# Interface edits in a minibinder against a Bacteroidota peptidase

The target was a peptidase M12A domain-containing protein from Bacteroidota.

Target sequence: MVRFVYAPDLTTDRRNIIRQALIHWEANTNVRFYNATGEPTVDPTYGFAYPYIEFVNSTVNSSHVGRIGGRQVINLAFFQPTSAAIHEIGHAIGLRHEQSRYDRDNSININLANVVDSLEHNFNKYTSNYYAVGSIDYNSVMMYDSDAFAINPAIPVMTKKLDGSTWTGGDILSDSDRRWANSIYRPYVARSDTYAELAPVVYKSDNTVMTASERLAYQAYLNNGNSTPPNCCRLPNDF

Starting binder sequence: MMTKKELIKELARLADEASEMMRNGEVKNEEFYEELMKEMSEVFKKLYTQDITEEELEEIEEKIKEFVKQMAYL

Co-folded model of the target and the binder:
């Protein structure tokens, strides 16, 4: 369960953009989010900071990669679309830029001479604390467009080695993005103290509404403290 | 006359200032904050279009001057 809060500087419109990104992540992965806005951020008994994401209004997009412990900020530029939020949540989950894979040079050429000098570091390869799924994925939400940070946008920064072609990165989670997230985040296992009763409406993985019988069976499954919940279902969550 | 880059920087400065005020509990009118940030967002989107004209840049400069005055009413 990934704990998050909305910072008070986020307008209603920006919170709606983030909600769409959270819904997208939950519909496509085993990652689950808990809205803790207005709740304590430090355990009152032992003084330990809870790990949580704070979504903050900004003029830039940025996120720390993976869980750092305690508060971690996702900066969201107040003019950027839901795809930017999906991408930054990806960083917080532990995804790194796809063009930064240590093996990226087998597949792509990078023209650093056409990259804005202060932004060249965005093309550094990851060499440690790194986990990748499959081959390089040009459709990943974590893949930059071929013209990213270009000094001259008419000239590509990145091209495929195979044929010199260019790409635009994904706006939503790709199959490889989903597989990465699900390799780290196991299916949600509710504790009995967390979910005593499901909401009246629960969605299945195919986005259909769970029937009353299915919901009752799922409620019984959760109440029995089972460690492997059914794959069919996202939990009711109010974003 | 400000350039496109200068307009982006000034608008970013105003948005950061308003956002910081809201985070620090210094904003007196939250509905006005929401409207002001929404208007700034639309101007940012316009500044990032490739086909922006000199006429549109002049309009944006005047809008940013209005935003500067509006900051006093947060």
């Amino acid at each position: 369960m990934v704990r998050f809060v909305y910072a008070p500087d986020l307008t209603t419109d920006r919170r709606n953009i983030i909600r769409q990104a959270l819904i997208h992540w939950e519909a496509n992965t085993n990652v689950r989010f808990y809205n803790a806005t207005g709740e304590p951020t430090v355990d009152p008994t032992y003084g330990f900071a809870y790990p949580y994401i704070e979504f903050v209004n900004s003029t830039v997009n940025s996120s720390h990669v993976g869980r750092i412990g305690g508060r971690q900020v996702i900066n969201l530029a107040f003019f950027q679309p839901t795809s930017a939020a999906i991408h930054e949540i990806g960083h917080a989950i532990g995804l790194r830029h796809e063009q930064s894979r240590y093996d990226r040079d087998n597949s792509i050429n990078i023209n650093l001479a056409n990259v804005v000098d202060s932004l060249e570091h965005n093309f550094n390869k990851y060499t440690s604390n790194y986990y990748a799924v499959g081959s390089i994925d040009y459709n990943s939400v974590m893949m930059y467009d071929s013209d990213a940070f270009a000094i001259n946008p008419a000239i590509p920064v990145m091209t495929k080695k195979l044929d010199g072609s260019t790409w635009t990165g994904g706006d939503i989670l790709s199959d490889s993005d989903r597989r990465w997230a699900n390799s780290i985040y196991r299916p949600y296992v509710a504790r009995s103290d967390t979910y005593a009763e499901l909401a009246p409406v629960v969605y299945k993985s195919d986005n259909t509404v769970m029937t009353a019988s299915e919901r009752l069976a799922y409620q019984a499954y959760l109440n029995n403290g089972n460690s492997t919940p059914p794959n069919c279902c996202r939990l009711p969550n109010d974003f | 006359m400000m350039t496109k880059k200068e307009l982006i920087k000034e608008l970013a400065r105003l948005a950061d200032e308003a956002s910081e005020m809201m985070r620090n509990g210094e904003v007196k009118n939250e509905e006005f904050y929401e409207e002001l940030m929404k208007e700034m967002s639309e101007v940012f989107k316009k500044l990032y279009t490739q086909d922006i004209t000199e006429e549109e840049l002049e309009e944006i400069e005047e809008k940013i001057k209005e935003f500067v005055k509006q900051m006093a009413y947060l």

All structures and outcomes described here were computed, and none was measured experimentally.

## 1. A12G+E34T

In the starting design, the first baseline, A12 of helix 1 rested against target T59. E34 of helix 2 contacted target T11 and hydrogen-bonded to T12, including its backbone. Next to the baseline, the variant was predicted to bind worse. It had no reliable docked position. Glycine may have loosened the helix, or threonine may have fallen short of glutamate's partners.

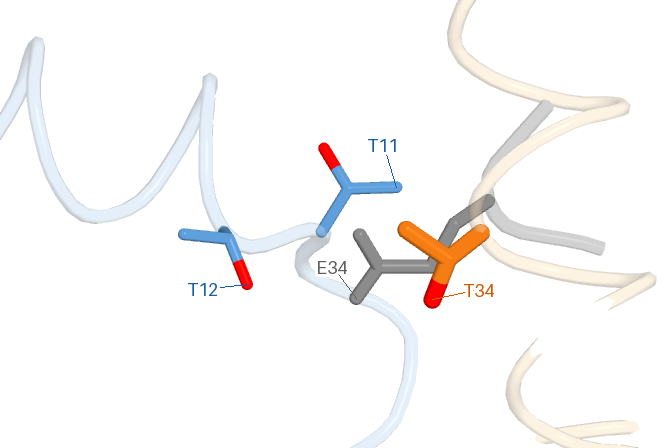
E34T beside target T11 and T12, with the old side chain gray, the new one orange and target residues blue. Dashes in these pictures mark polar contacts in a single prediction; the text follows the consensus of the predictions, so the two can differ.

## 2. S19Q+F44K

S19 of helix 1 hydrogen-bonded to target D9, while F44 of helix 2 lay against target F78 and F79. With S19Q+F44K, predicted affinity fell. The binder could not be placed with confidence. A charged lysine probably suited the aromatic pair poorly, and glutamine may have been too long for serine's site.

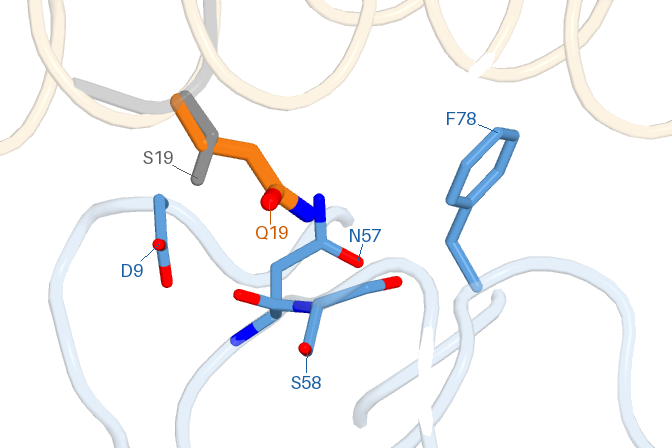
S19Q overlaid on the baseline pose, with target D9, N57, S58 and F78.

## 3. A12D+F44I

Binder A12 touched target T59, and binder F44 met target F78 and F79. In silico, these edits lowered affinity. The binding geometry was uncertain. Aspartate may have brought charge into a nonpolar contact, while branched isoleucine may have fitted the rings badly.

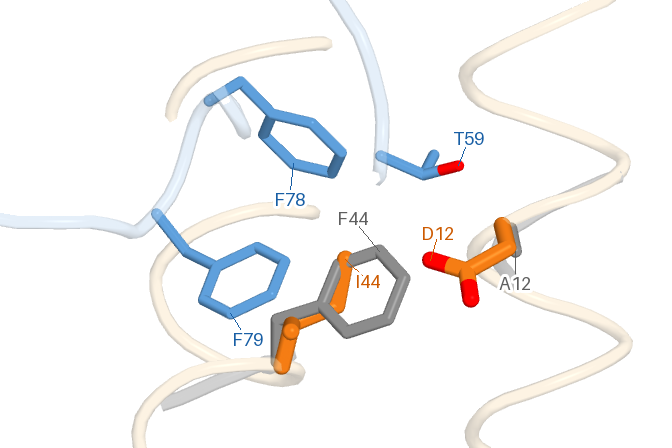
A12D and F44I overlaid on the baseline pose, with target T59, F78 and F79.

## 4. A15F+K38R

A15 of helix 1 sat against target F78, and K38 of helix 2 formed a salt bridge with target D13. Carrying A15F+K38R, the design was predicted to be a weaker binder than the baseline. No dependable complex emerged. Because arginine retained the charge, crowding by the new phenylalanine seemed the likelier cause, though neither edit was tested alone.

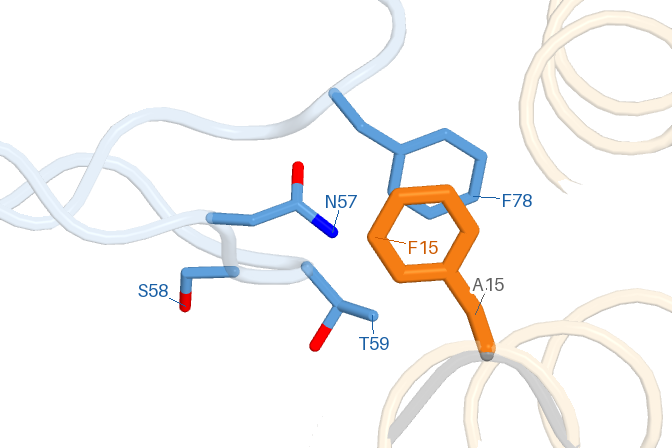
A15F overlaid on the baseline pose, with target N57, S58, T59 and F78.

## 5. D16E+R23K

In helix 1, D16 only grazed target T59, whereas R23 lay against target D9 and formed a salt bridge with it. The variant bound worse in the prediction. Its placement was unresolved. Both charges were conserved, so shape may have mattered, since lysine lacks arginine's broad guanidinium group.

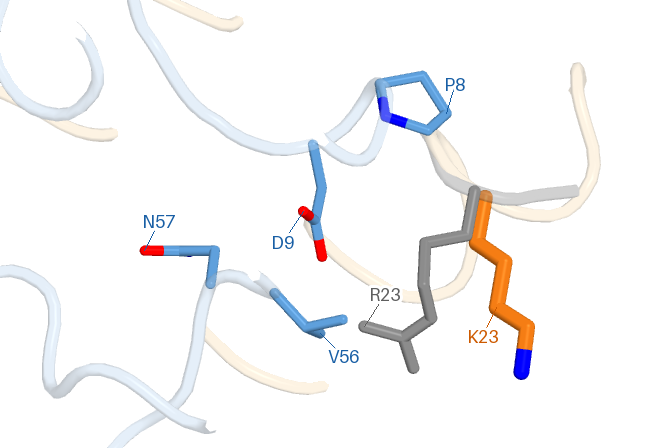
R23K overlaid on the baseline pose, with target P8, D9, V56 and N57.

## 6. A15M+K45F

Binder A15 contacted target F78, and K45 of helix 2 leaned on target F79. Relative to the baseline, modelled binding was worse. No trustworthy arrangement was found. Even flexible methionine may have overfilled position 15, although the edit at 45 could also have been responsible.

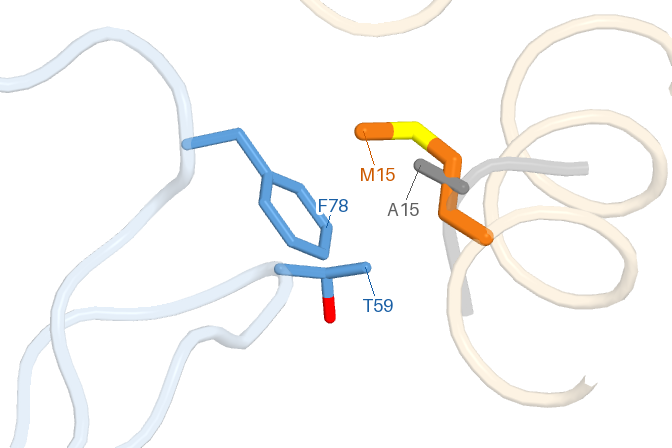
A15M with target T59 and F78.

## 7. D16T+S19K

Binder D16 brushed target T59, and binder S19 donated a hydrogen bond to target D9. With D16T+S19K, expected affinity dropped. The docking was unreliable. Lysine could in principle pair with D9, but may have needed more room than serine left, and threonine is a poor helix former.

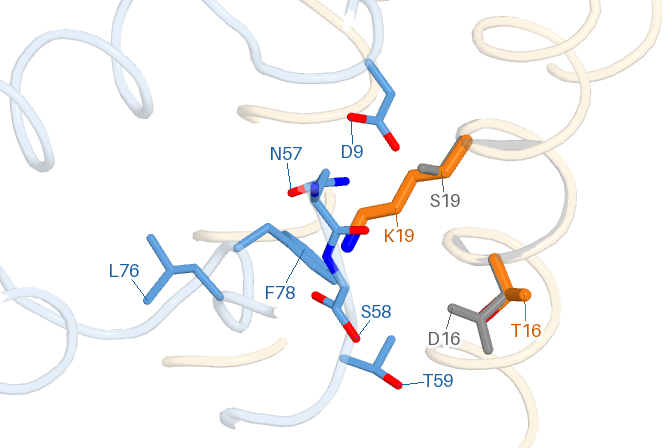
D16T and S19K overlaid on the baseline pose, with target D9, N57, S58, T59, L76 and F78.

## 8. E34D+S41T

Binder E34 hydrogen-bonded to target T12. Further along helix 2, S41 touched target F78 and hydrogen-bonded to its backbone. In silico, this pair reduced affinity. The contacts could not be assigned reliably. Both edits preserved the functional group, suggesting that aspartate's shorter reach or threonine's branching upset the geometry.

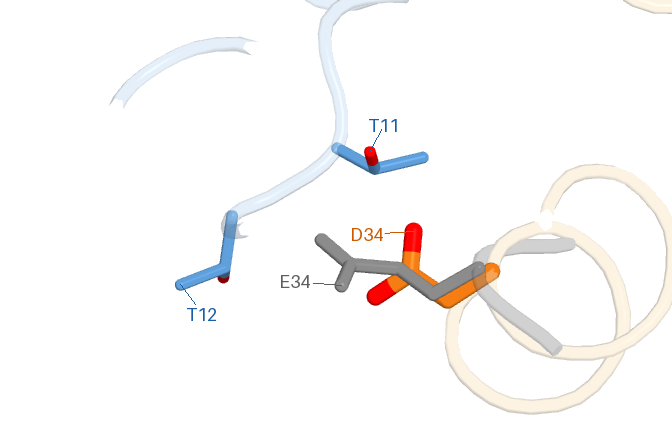
E34D with target T11 and T12.

## 9. S19F+E34D

Binder S19 and E34 made hydrogen bonds to target D9 and T12, respectively. With both replaced, the design was expected to be a weaker binder than the baseline. It lacked a well-defined position on the target. Phenylalanine removed a hydroxyl and added bulk, and aspartate may again have been too short.

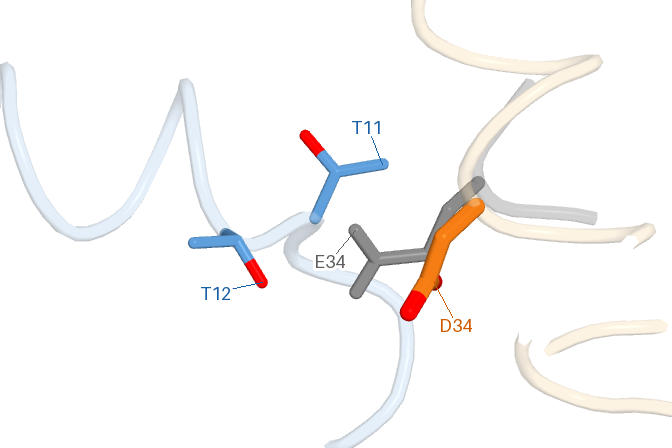
E34D overlaid on the baseline pose, with target T11 and T12.

## 10. A12M+Y48M

Binder A12 touched target T59, while Y48 of helix 2 rested on target F79. The variant was predicted to bind far better and became the baseline. M12 kept the T59 contact and also reached F79. M48 had no consistent partner, and binder M40 lost its contact with target F78. A long nonpolar side chain spanning T59 and F79 plausibly explained the gain, but removing the tyrosine may have contributed.

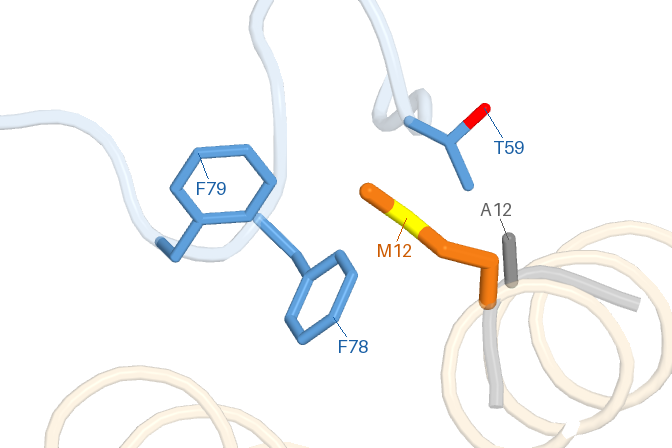
A12M with target T59, F78 and F79.

## 11. S41E+E42N

Binder S41 contacted target F78 and hydrogen-bonded to its backbone, while neighbouring E42 had no regular target contact. Next to the new baseline, the variant was computed to bind worse and was set aside.

E41 still touched F78 but traded the hydrogen bond for a salt bridge with target R14, and N42 stayed out of contact. Binder D16 and R23 gained contacts with target T59 and V56, respectively, while binder Y33 and M37 lost theirs with target T11 and F78. Those losses, or asparagine's low helix propensity, may have outweighed the salt bridge.

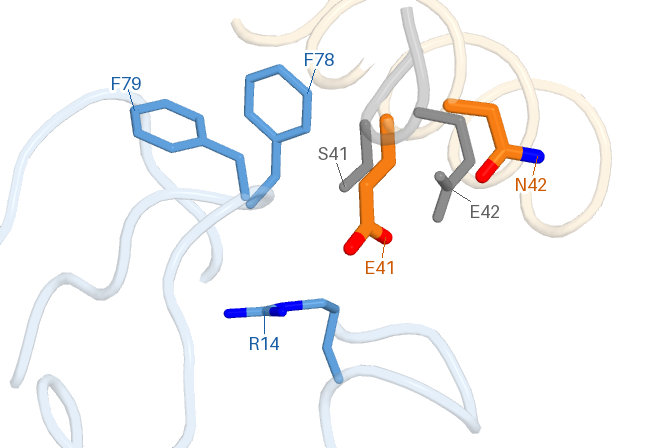
S41E and E42N with target R14, F78 and F79.

## 12. M12Q+K38T

Binder M12 spanned target T59 and F79, and binder K38 lay against target D13 in a salt bridge. With M12Q+K38T, predicted affinity fell sharply. Q12 kept only T59, T38 scarcely reached D13, and binder Y33 lost target T11. Glutamine resembles methionine in length, so its polarity probably cost the F79 contact. The lost salt bridge may have mattered as much.

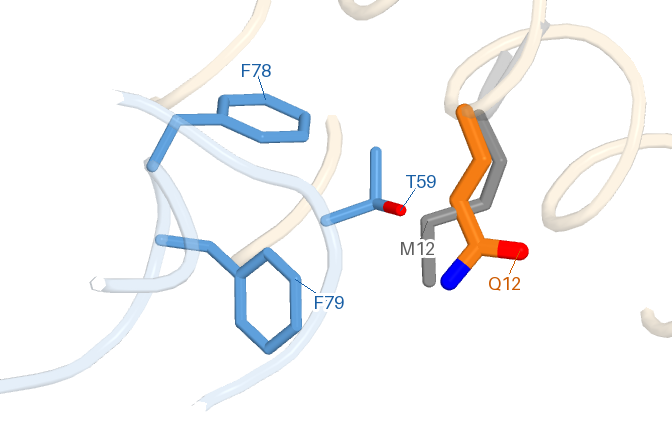
M12Q with target T59, F78 and F79.

## 13. M12K+R23Y

Binder M12 contacted target T59 and F79, and binder R23 paired with target D9. In silico, the edits lowered affinity substantially. No credible binding mode was obtained. Lysine likely brought charge to a site suited to nonpolar packing, and tyrosine could not replace the salt bridge.

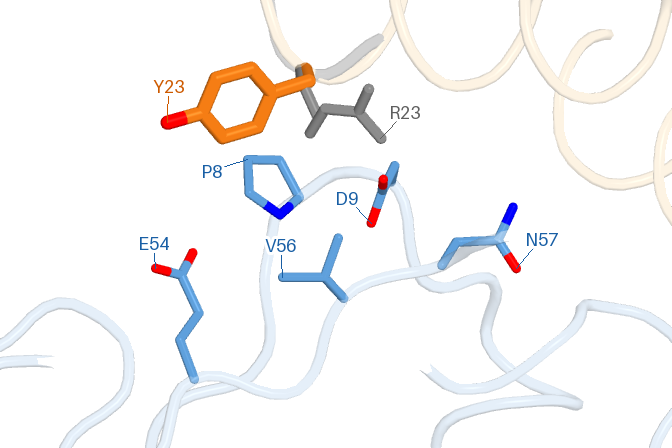
R23Y overlaid on the baseline pose, with target P8, D9, E54, V56 and N57.

## 14. A15V+F44L

Binder A15 and F44 both touched target F78, with F44 also meeting F79. Carrying A15V+F44L, the design was predicted to be a much weaker binder than the baseline. Its orientation on the target was uncertain. Both replacements were nonpolar, which pointed to shape: valine may have crowded F78, or branched leucine may have fitted the rings poorly.

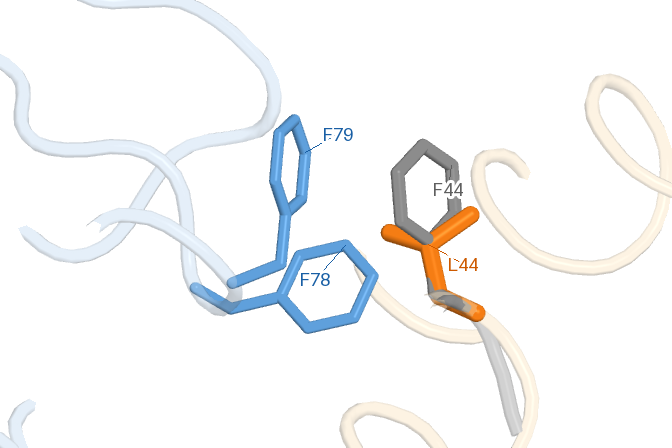
F44L overlaid on the baseline pose, with target F78 and F79.

## 15. S41E+F44M

Binder S41 touched target F78 and hydrogen-bonded to its backbone, and binder F44 lay against target F78 and F79. The variant bound better in the prediction and became the baseline.

E41 gave up the hydrogen bond, formed a salt bridge with target R14 and contacted both phenylalanines. M44 retained both rings, and binder M48 now reached F79. Flexible, unbranched methionine may have let this cluster settle more closely. Since S41E had fared worse alongside E42N, its effect appeared to depend on the accompanying edit.

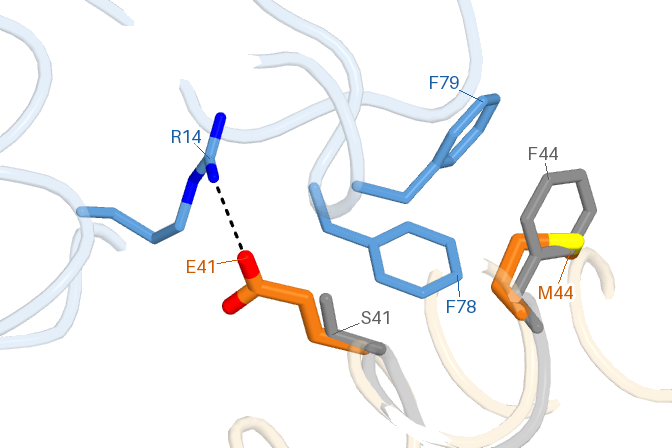
S41E and F44M with target R14, F78 and F79.

## 16. Y33H+E34Y

In helix 2, Y33 contacted target D9 and T11 and hydrogen-bonded to the D9 backbone. E34 touched target T11 and hydrogen-bonded to T12. Compared with the baseline, predicted binding was far worse. The complex could not be modelled reliably. Histidine was probably too short to stand in for tyrosine, and tyrosine at 34 lacked the carboxylate that had engaged T12.

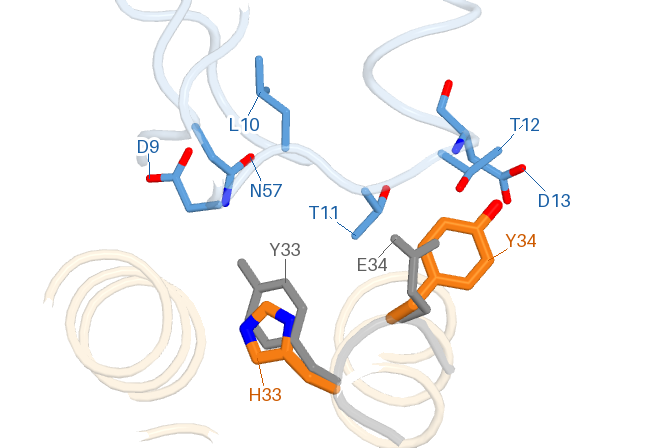
Y33H and E34Y overlaid on the baseline pose, with target D9, L10, T11, T12, D13 and N57.

## 17. L11V+F32L

L11 of helix 1 made only marginal contact with target F78, and F32 of helix 2 had no persistent target partner. With L11V+F32L, computed affinity fell steeply. Neither new residue held a target contact, the binder shifted, and binder S19 lost its hydrogen bond to target N57. Direct contacts at the edited sites did not explain the decline. The smaller side chains may have disturbed the binder's own packing.

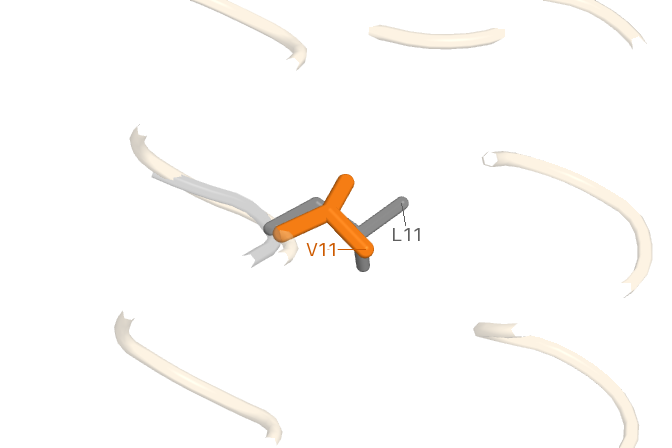
L11V with the baseline binder overlaid on the new pose, where no target residue was close enough to draw.

## What the predictions favored

The best design was variant 15, carrying A12M+S41E+F44M+Y48M. It had a confidently modelled interface and was predicted to bind far better than the start.

Final binder sequence: MMTKKELIKELMRLADEASEMMRNGEVKNEEFYEELMKEMEEVMKKLMTQDITEEELEEIEEKIKEFVKQMAYL

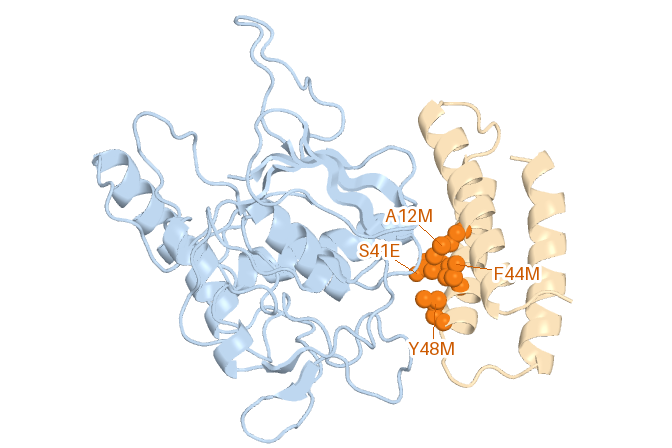
The final complex, with the target pale blue, the binder pale orange and side chains that differ from the start shown as orange spheres.

The predictions favored flexible, nonpolar packing around target F78 and F79. Methionines at binder positions 12, 44 and 48 met these rings, with M12 also reaching target T59, M37 linking target F78 and T11, and small A15 lying against F78.

Polar side chains of suitable reach carried much of the remaining interface. Binder R23, K38 and E41 formed salt bridges with target D9, D13 and R14, respectively. Binder S19, Y33 and E34 hydrogen-bonded to target N57, the D9 backbone and T12, while binder M22 covered target P8 and D9.

The predictions disfavored glycine or polar residues at binder position 12, anything larger at 15 or 19, and lysine or branched aliphatic residues at 44. They also went against replacing R23, Y33, E34 or K38, and against shrinking L11 and F32 together. Because every variant combined two edits, these preferences for individual positions remained inferences.